Student: The target is DnaJ homolog subfamily C member 13 from Culex pipiens.

Target sequence: MASATAASAASGARENVDLECFLVTKHSWKGKYKRIFSIGSTGVSTYNLDKFDLTNRWQYNEVVSVLPNKSGNTAYEFVLNLRKDKKVDTIKLSSEYRSEILTSLLKYYKEFSDKPKHITVRTGSA

Starting minibinder sequence: MDEKTLKKFKRILNILKRMIRYQKKRGVNESDYELLMEIMKKMGKEVPEELKEEFKEIFKELEKLQ

The two are predicted to dock like this:
């Protein structure tokens, strides 16, 4: 029965709740954009800063890996690899809160993913 | 005020509160602080009356970081 789930998440299992939110820079071939990266009860989301409109959302089962990017320089870069519909997409982000973001993402992925599988977070990828 | 707009602003205020928490914990990043201040000032013009007290509380928390 869902008594414990209902007590802690009053329909939260059906609807996403933003739990930790960070300013990030999204790096794309078109340029760099400030976004809000949100770790929530169903997955991760990005919002724009203009009107806080949702720009992207992925469920936890769509997250393949999250890797800090240490190629060349340091920076606060990390890469999300995501699978939607069988297509793997890559999103490059940076933030001085990278370590907090990665730690929180692993915490909430373990807590809210139904079947945690292949999320990989590494601090020293080659 | 319609229900969709109120729900959107409740989400926005929650997002802001969560972001400010990490500014408190890590220490203030000046450019991010200035960006958040600009966002809060602009949002103050559009916040529904039902949420103005909560907005003011969040704005005070941000101001305390300076």

Tutor: Every structure and outcome here is a computer prediction, not a measurement.

Student: The first design makes the binder substitutions Q23D and I39D. Q23 hydrogen-bonds to target Y97, and I39, in helix 2, rests against target L49 and F52. What happens?

Tutor: The predicted effect is negative, so the starting binder remains the incumbent, the best so far and the base for the next design. D23 keeps the hydrogen bond, but D39 leaves the hydrophobic patch and sits beside target D50. Lost packing and repulsion between acids probably both contribute.

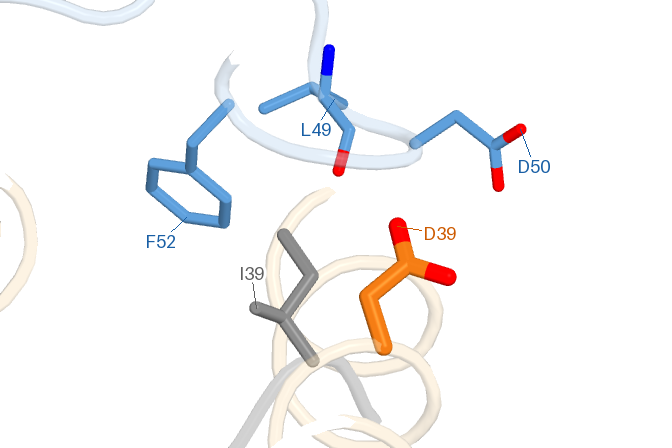
I39D beside target L49, D50 and F52, with the old side chain gray, the new one orange and target residues blue. Each close-up shows one of several predicted models, with close polar atoms joined by dashes; the description keeps to bonds found in a majority of the models.

Student: What about I12V and N14Y in helix 1? I12 touches target F52, and N14 hydrogen-bonds to the backbone of target D18.

Tutor: Predicted affinity is lower. Both contacts survive, and Y14 also leans on D18, but binder L36 loses target L23 and binder I39 loses F52. Helix 2 may sit less snugly, though the substituted residues' own contacts don't explain why.

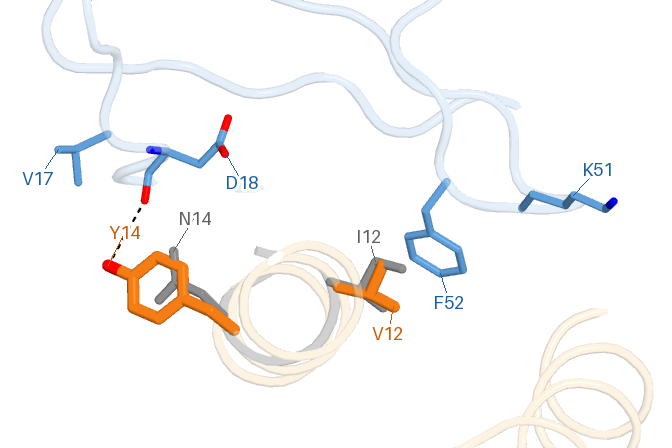
I12V and N14Y with target V17, D18, K51 and F52.

Student: Suppose N14T changes that same partner of target D18, while L16R replaces a leucine lying against target F52.

Tutor: The predicted effect is neutral, and the incumbent stays. T14 has no lasting contact, while R16 still meets F52, probably through its hydrocarbon stem. The backbone bond from position 14 looks dispensable here.

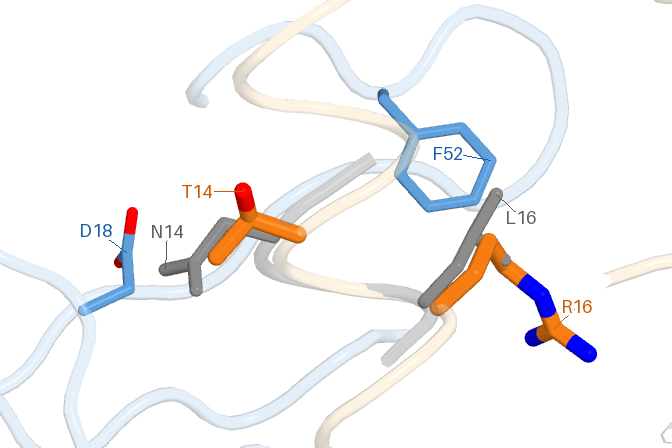
L16R and N14T with target D18 and F52.

Student: And N29A with I39W? N29, in a loop, hydrogen-bonds to target E96, and I39 covers target L49 and F52.

Tutor: That lowers predicted affinity. A29 cannot make the side-chain bond. W39 keeps F52 and bonds to the backbone of L49, but binder L36 and M43 lose their target contacts, suggesting that the large ring crowds helix 2.

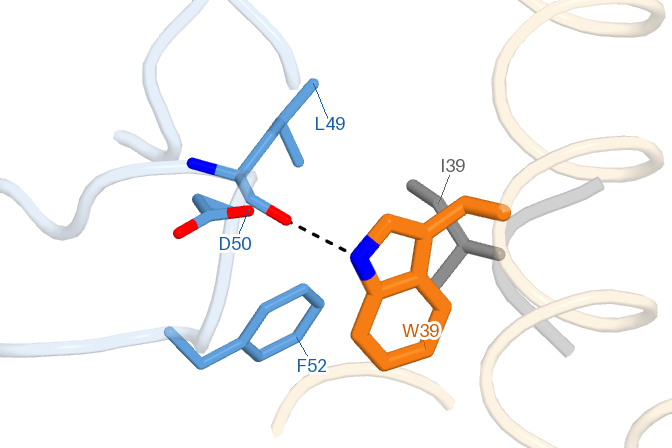
I39W near target L49, D50 and F52.

Student: How do R11L and E63K fare? R11 lies against target Y47 and bonds to the backbone of target F52, while E63, in helix 3, has no regular partner on the target.

Tutor: Predicted affinity is higher, making this the incumbent. The binder repositions, with L11 nestled among target D18, I36, Y47 and F52, and binder K7 moves its salt bridge from target E15 to D18. Leucine plausibly suits this largely hydrophobic surface. K63 stays off the interface, although its contribution isn't separated out.

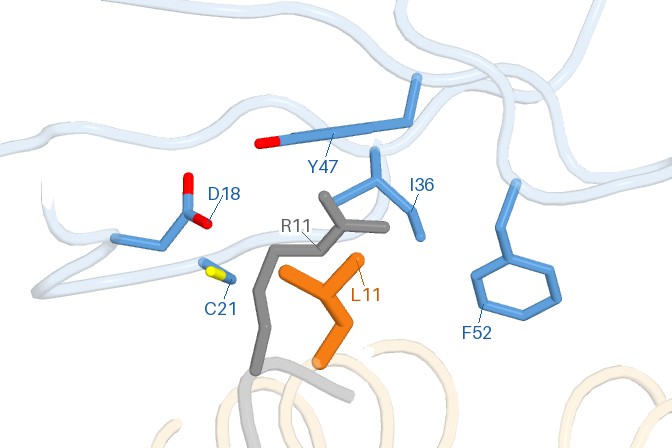
R11L among target D18, C21, I36, Y47 and F52, with the old binder overlaid on the new pose.

Student: Then L11A shortens that nestled leucine, and I39L reshapes the isoleucine that started out on target L49 and F52. What follows?

Tutor: A negative predicted effect. The pose changes, A11 makes no persistent contact, and L39 touches only L49. Alanine is probably too short to fill the space that leucine occupies.

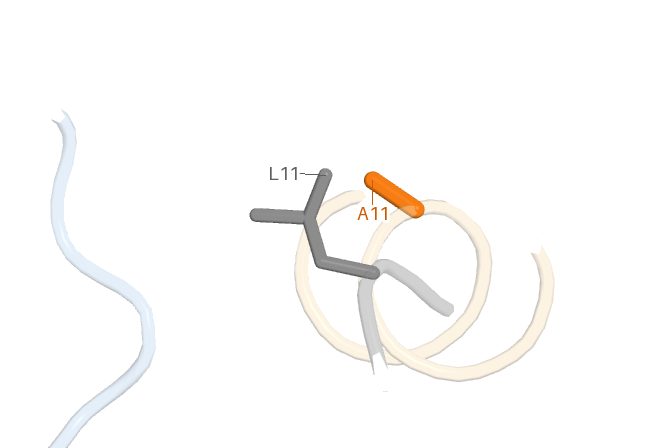
L11A, with the old binder overlaid on the new pose and no target residue near enough to draw.

Student: What if L11V replaces the same leucine, alongside K7E? K7 pairs with target D18 and hydrogen-bonds to target Y47, but sits near the positive target R57.

Tutor: Predicted affinity falls. In a shifted pose, E7 loses those contacts and V11 only grazes D18. An acid cannot replace lysine in that salt bridge, and valine may lack the reach, so either could be responsible.

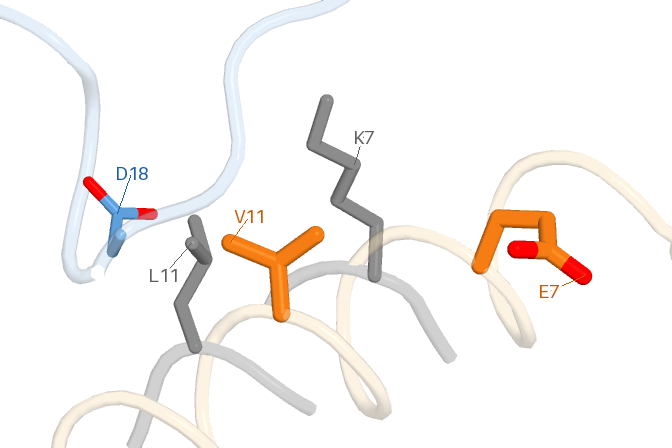
L11V and K7E near target D18, with the old binder overlaid on the new pose.

Student: Further along helix 1 come M19L and Y22V. In the incumbent, M19 just brushes target Y97, while Y22 contacts target F22, Y97 and E100.

Tutor: The predicted effect is positive, and both substitutions carry forward. The binder shifts, seating its L19 against target C21, F22, L23 and I36, while V22 retains F22 and Y97. Binder K8 regains its original salt bridge to target D53. The more compact pair may let the helix settle onto the target's strands.

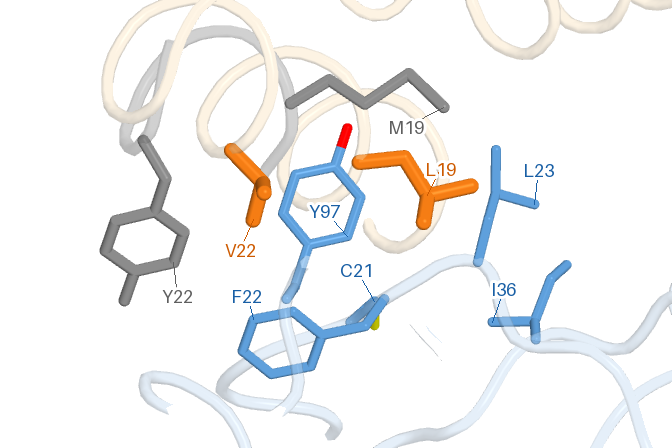
Y22V and M19L with target C21, F22, L23, I36 and Y97, the old binder overlaid on the new pose.

Student: What do N14H and L35I do? N14 bonds to the backbone of target D18, and L35 skims target K34 and L49.

Tutor: Predicted affinity is about the same, so neither is kept. H14 preserves the bond and I35 meets target L23 and K34, but binder R18 loses target L19. The gains and losses may cancel.

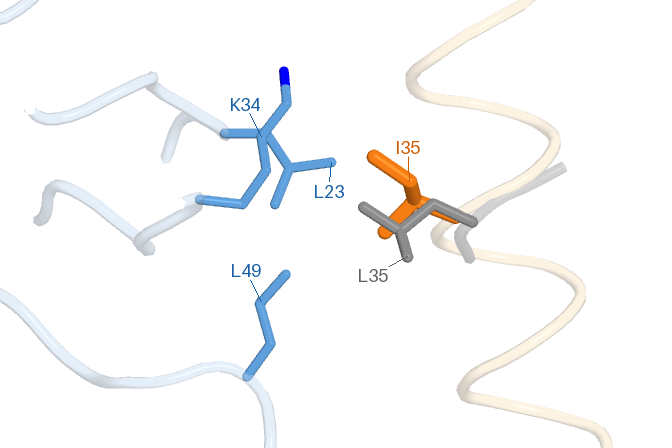
L35I beside target L23, K34 and L49.

Student: In the binder's loop, G27 hardly reaches target Y97, and N29 hydrogen-bonds to target E96. What about G27I with N29K?

Tutor: The predicted effect is negative. I27 finds no stable partner, and K29 still touches E96 but loses the bond and approaches target K34. Charge repulsion is one possible cost, and the loss of glycine's flexibility is another.

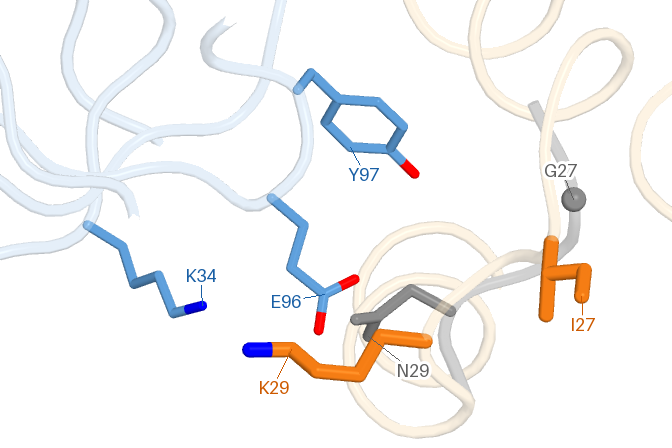
N29K and G27I near target K34, E96 and Y97.

Student: Consider L19Y and I39L. Binder L19 sits against target C21, F22, L23 and I36, and I39 against target L49 and F52.

Tutor: Predicted affinity is far lower. The binder moves, leaving Y19 with only a glancing touch on target Y97 and L39 with no dependable contact. Tyrosine is probably too bulky for leucine's site, though I39L may share the blame.

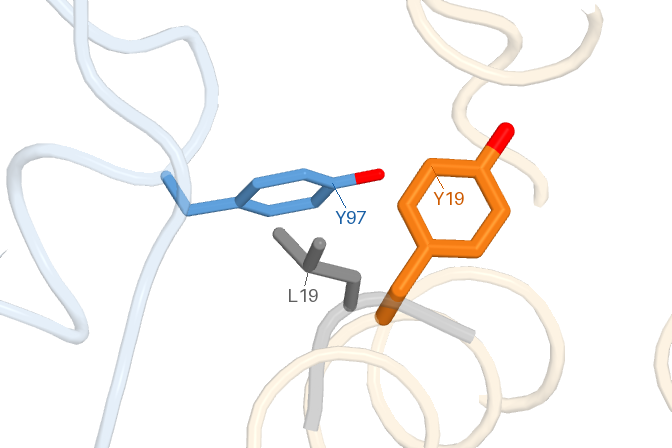
L19Y near target Y97, with the old binder overlaid on the new pose.

Student: And K8L with G27P? K8 pairs with target D53, bonds to the backbone of target K51 and touches target F52. G27 lies at the edge of target Y97.

Tutor: The predicted effect is strongly negative. The pose changes, L8 keeps only F52, and P27 is off the target. Losing lysine's polar anchors could matter, as could forcing a rigid proline into the loop.

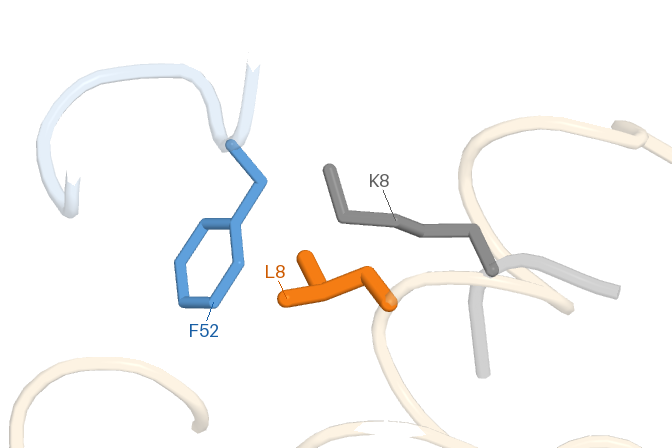
K8L beside target F52, with the old binder overlaid on the new pose.

Student: How about I12L and R18T? I12 touches target F52, while R18 lies along target L19 and C21 and bonds to the former's backbone.

Tutor: This design has much lower predicted affinity. L12 still touches F52, and T18 bonds to the backbone of C21 and meets target F22. However, binder I15 loses target Y47 and F52, and binder K8 loses its salt bridge. The pair seems to disturb how helix 1 sits, perhaps because threonine lacks arginine's reach.

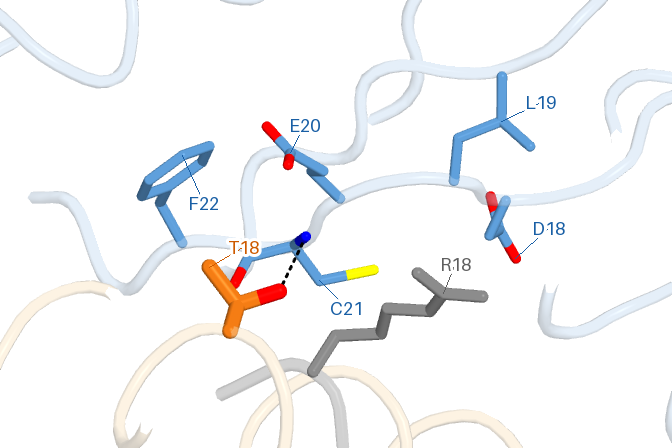
R18T alongside target D18, L19, E20, C21 and F22.

Student: At the end of helix 1, K25 scarcely meets target E100, while R26 forms a salt bridge with it and leans on target Y97. What comes of K25R and R26T?

Tutor: The predicted effect is neutral, leaving the incumbent in place. T26 keeps only Y97, but R25 forms salt bridges with target E20 and E100. The neighboring arginine may compensate for the one removed.

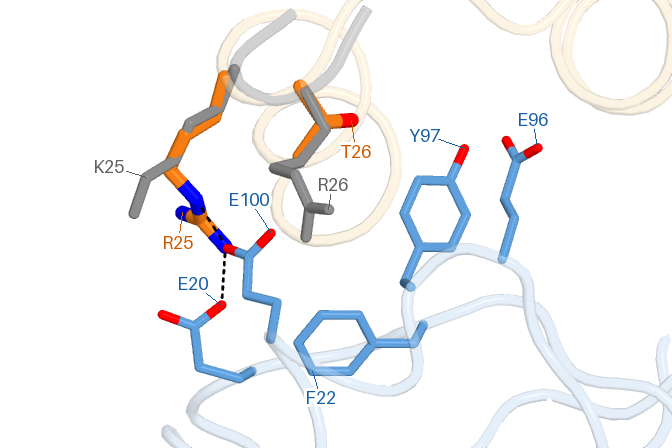
R26T and K25R with target E20, F22, E96, Y97 and E100.

Student: What of L16P and L36F? L16 rests on target F52, and L36 on target L23.

Tutor: Predicted affinity drops sharply. F36 still reaches L23, but P16 loses its contact and the binder shifts. Proline lacks the backbone hydrogen that a helix needs, so distortion of helix 1 is a likely cause, especially as arginine is tolerated there in an earlier design.

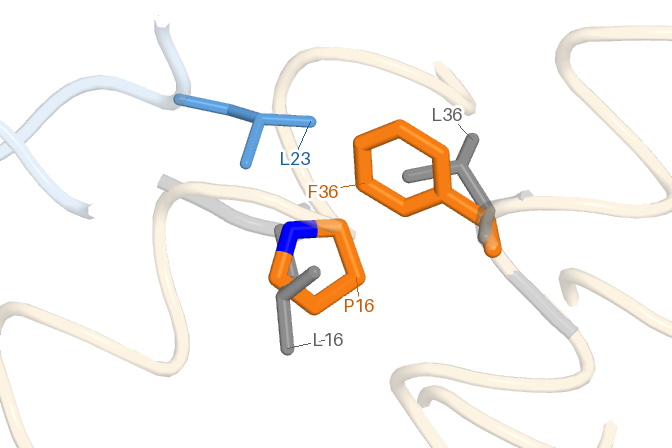
L36F and L16P with target L23, the old binder overlaid on the new pose.

Student: Now take N14H with R26Y. N14 bonds to the backbone of target D18, and R26 touches target Y97 and pairs with target E100.

Tutor: Predicted affinity rises, and this becomes the incumbent. H14 keeps the backbone bond. Y26 lies against target E20, F22, Y97 and E100 and hydrogen-bonds to E20. Binder K25 also pairs with E20, and the backbones of binder G27 and N29 bond to Y97. The ring plausibly suits this aromatic patch with its acidic rim. N14H appeared in a neutral design, which points toward R26Y without isolating it.

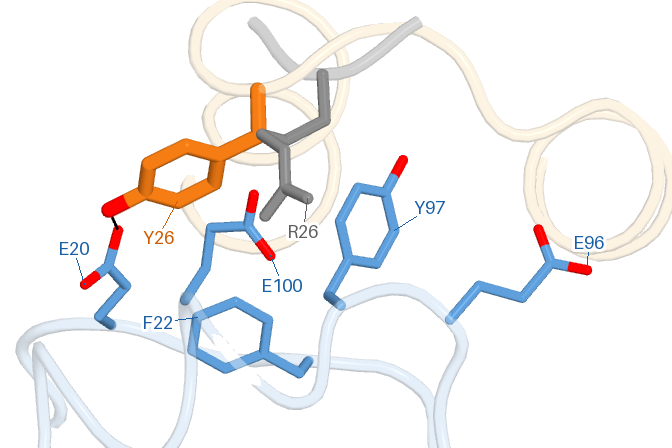
R26Y among target E20, F22, E96, Y97 and E100.

Student: Suppose Y26D replaces that ring on target E20, F22, Y97 and E100, and Q23I replaces the glutamine bonded to Y97.

Tutor: The predicted effect is negative. I23 only brushes target L23 and Y97, and D26 keeps Y97 but places its charge near E100. Reduced packing, lost hydrogen bonds and repulsion could all contribute.

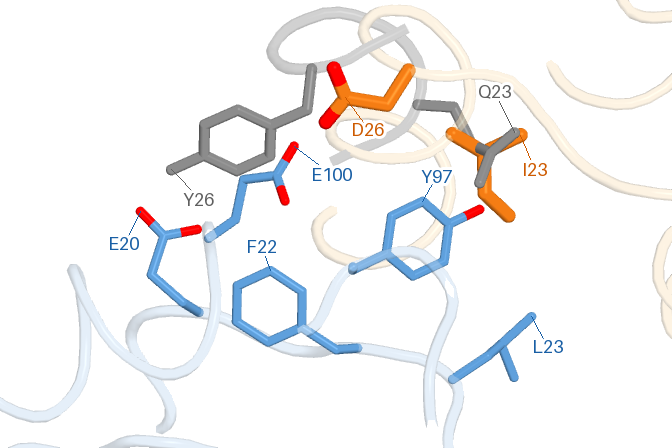
Y26D and Q23I with target E20, F22, L23, Y97 and E100.

Student: What happens with V22W and M43Y? V22 contacts target F22 and Y97, and M43, in helix 2, contacts target F52.

Tutor: Predicted affinity is lower. W22 adds target E100, and Y43 adds a bond to the backbone of target D50. Yet binder Q23 loses its bond to Y97, and binder K25 and Y26 lose their polar links to target E20. The larger residues may displace well-placed neighbors.

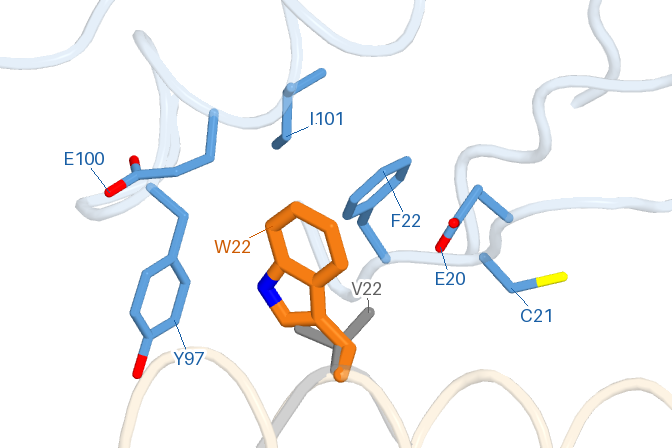
V22W with target E20, C21, F22, Y97, E100 and I101.

Student: And L19M with L36M? Binder L19 contacts target C21, F22, L23 and I36, and binder L36 also touches L23.

Tutor: Predicted affinity is essentially unchanged, so the incumbent stays. M19 keeps all those partners except F22. M36 barely reaches L23, but binder L35 now meets it. Flexible, hydrophobic methionine seems an adequate stand-in here.

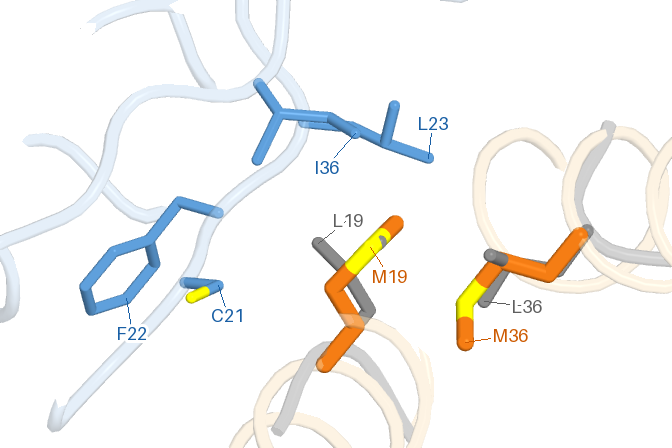
L19M and L36M with target C21, F22, L23 and I36.

Student: Which design is best overall?

Tutor: The one carrying R11L, N14H, M19L, Y22V, R26Y and E63K. Its predicted affinity is far higher than the starting binder's, and its interface is modelled with confidence.

Final sequence: MDEKTLKKFKLILHILKRLIRVQKKYGVNESDYELLMEIMKKMGKEVPEELKEEFKEIFKELKKLQ

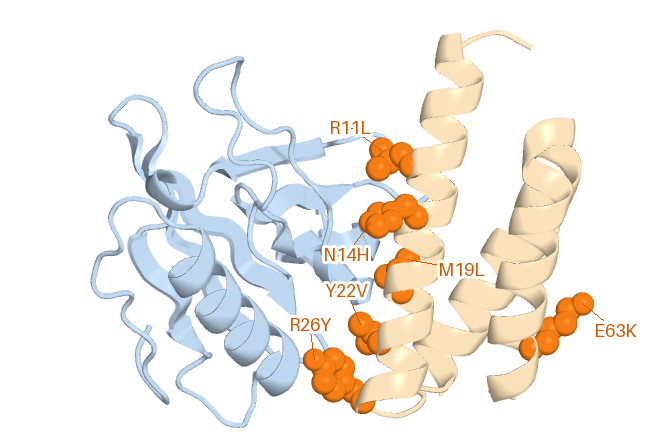
The final complex, with the target pale blue, the binder pale orange and side chains that differ from the start as orange spheres.

Student: So what does this target want from a binder?

Tutor: The predictions favor an unbroken helix 1 laying hydrophobic side chains across the target's strands and target F52. Binder I15 and L19 form the center, with methionine also tolerated at 19. Binder I12, L16, I39 and M43 surround F52, and binder L36 covers target L23. Designs with leucine at 11 fare better than those with arginine, alanine or valine, although it has no steady contact in the final model.

Around that core, they favor lysine at 8 for target D53, arginine at 18 for the backbone of target L19, compact valine at 22, and glutamine at 23 and tyrosine at 26 beside target Y97, followed by a loop that keeps G27 and N29.

They disfavor acids at 26 and 39, near the target's own acids, as well as tyrosine at 19, tryptophan at 22 or 39, leucine at 39, and proline at 16 or 27. Because the substitutions come in pairs, each preference for a single position remains an inference.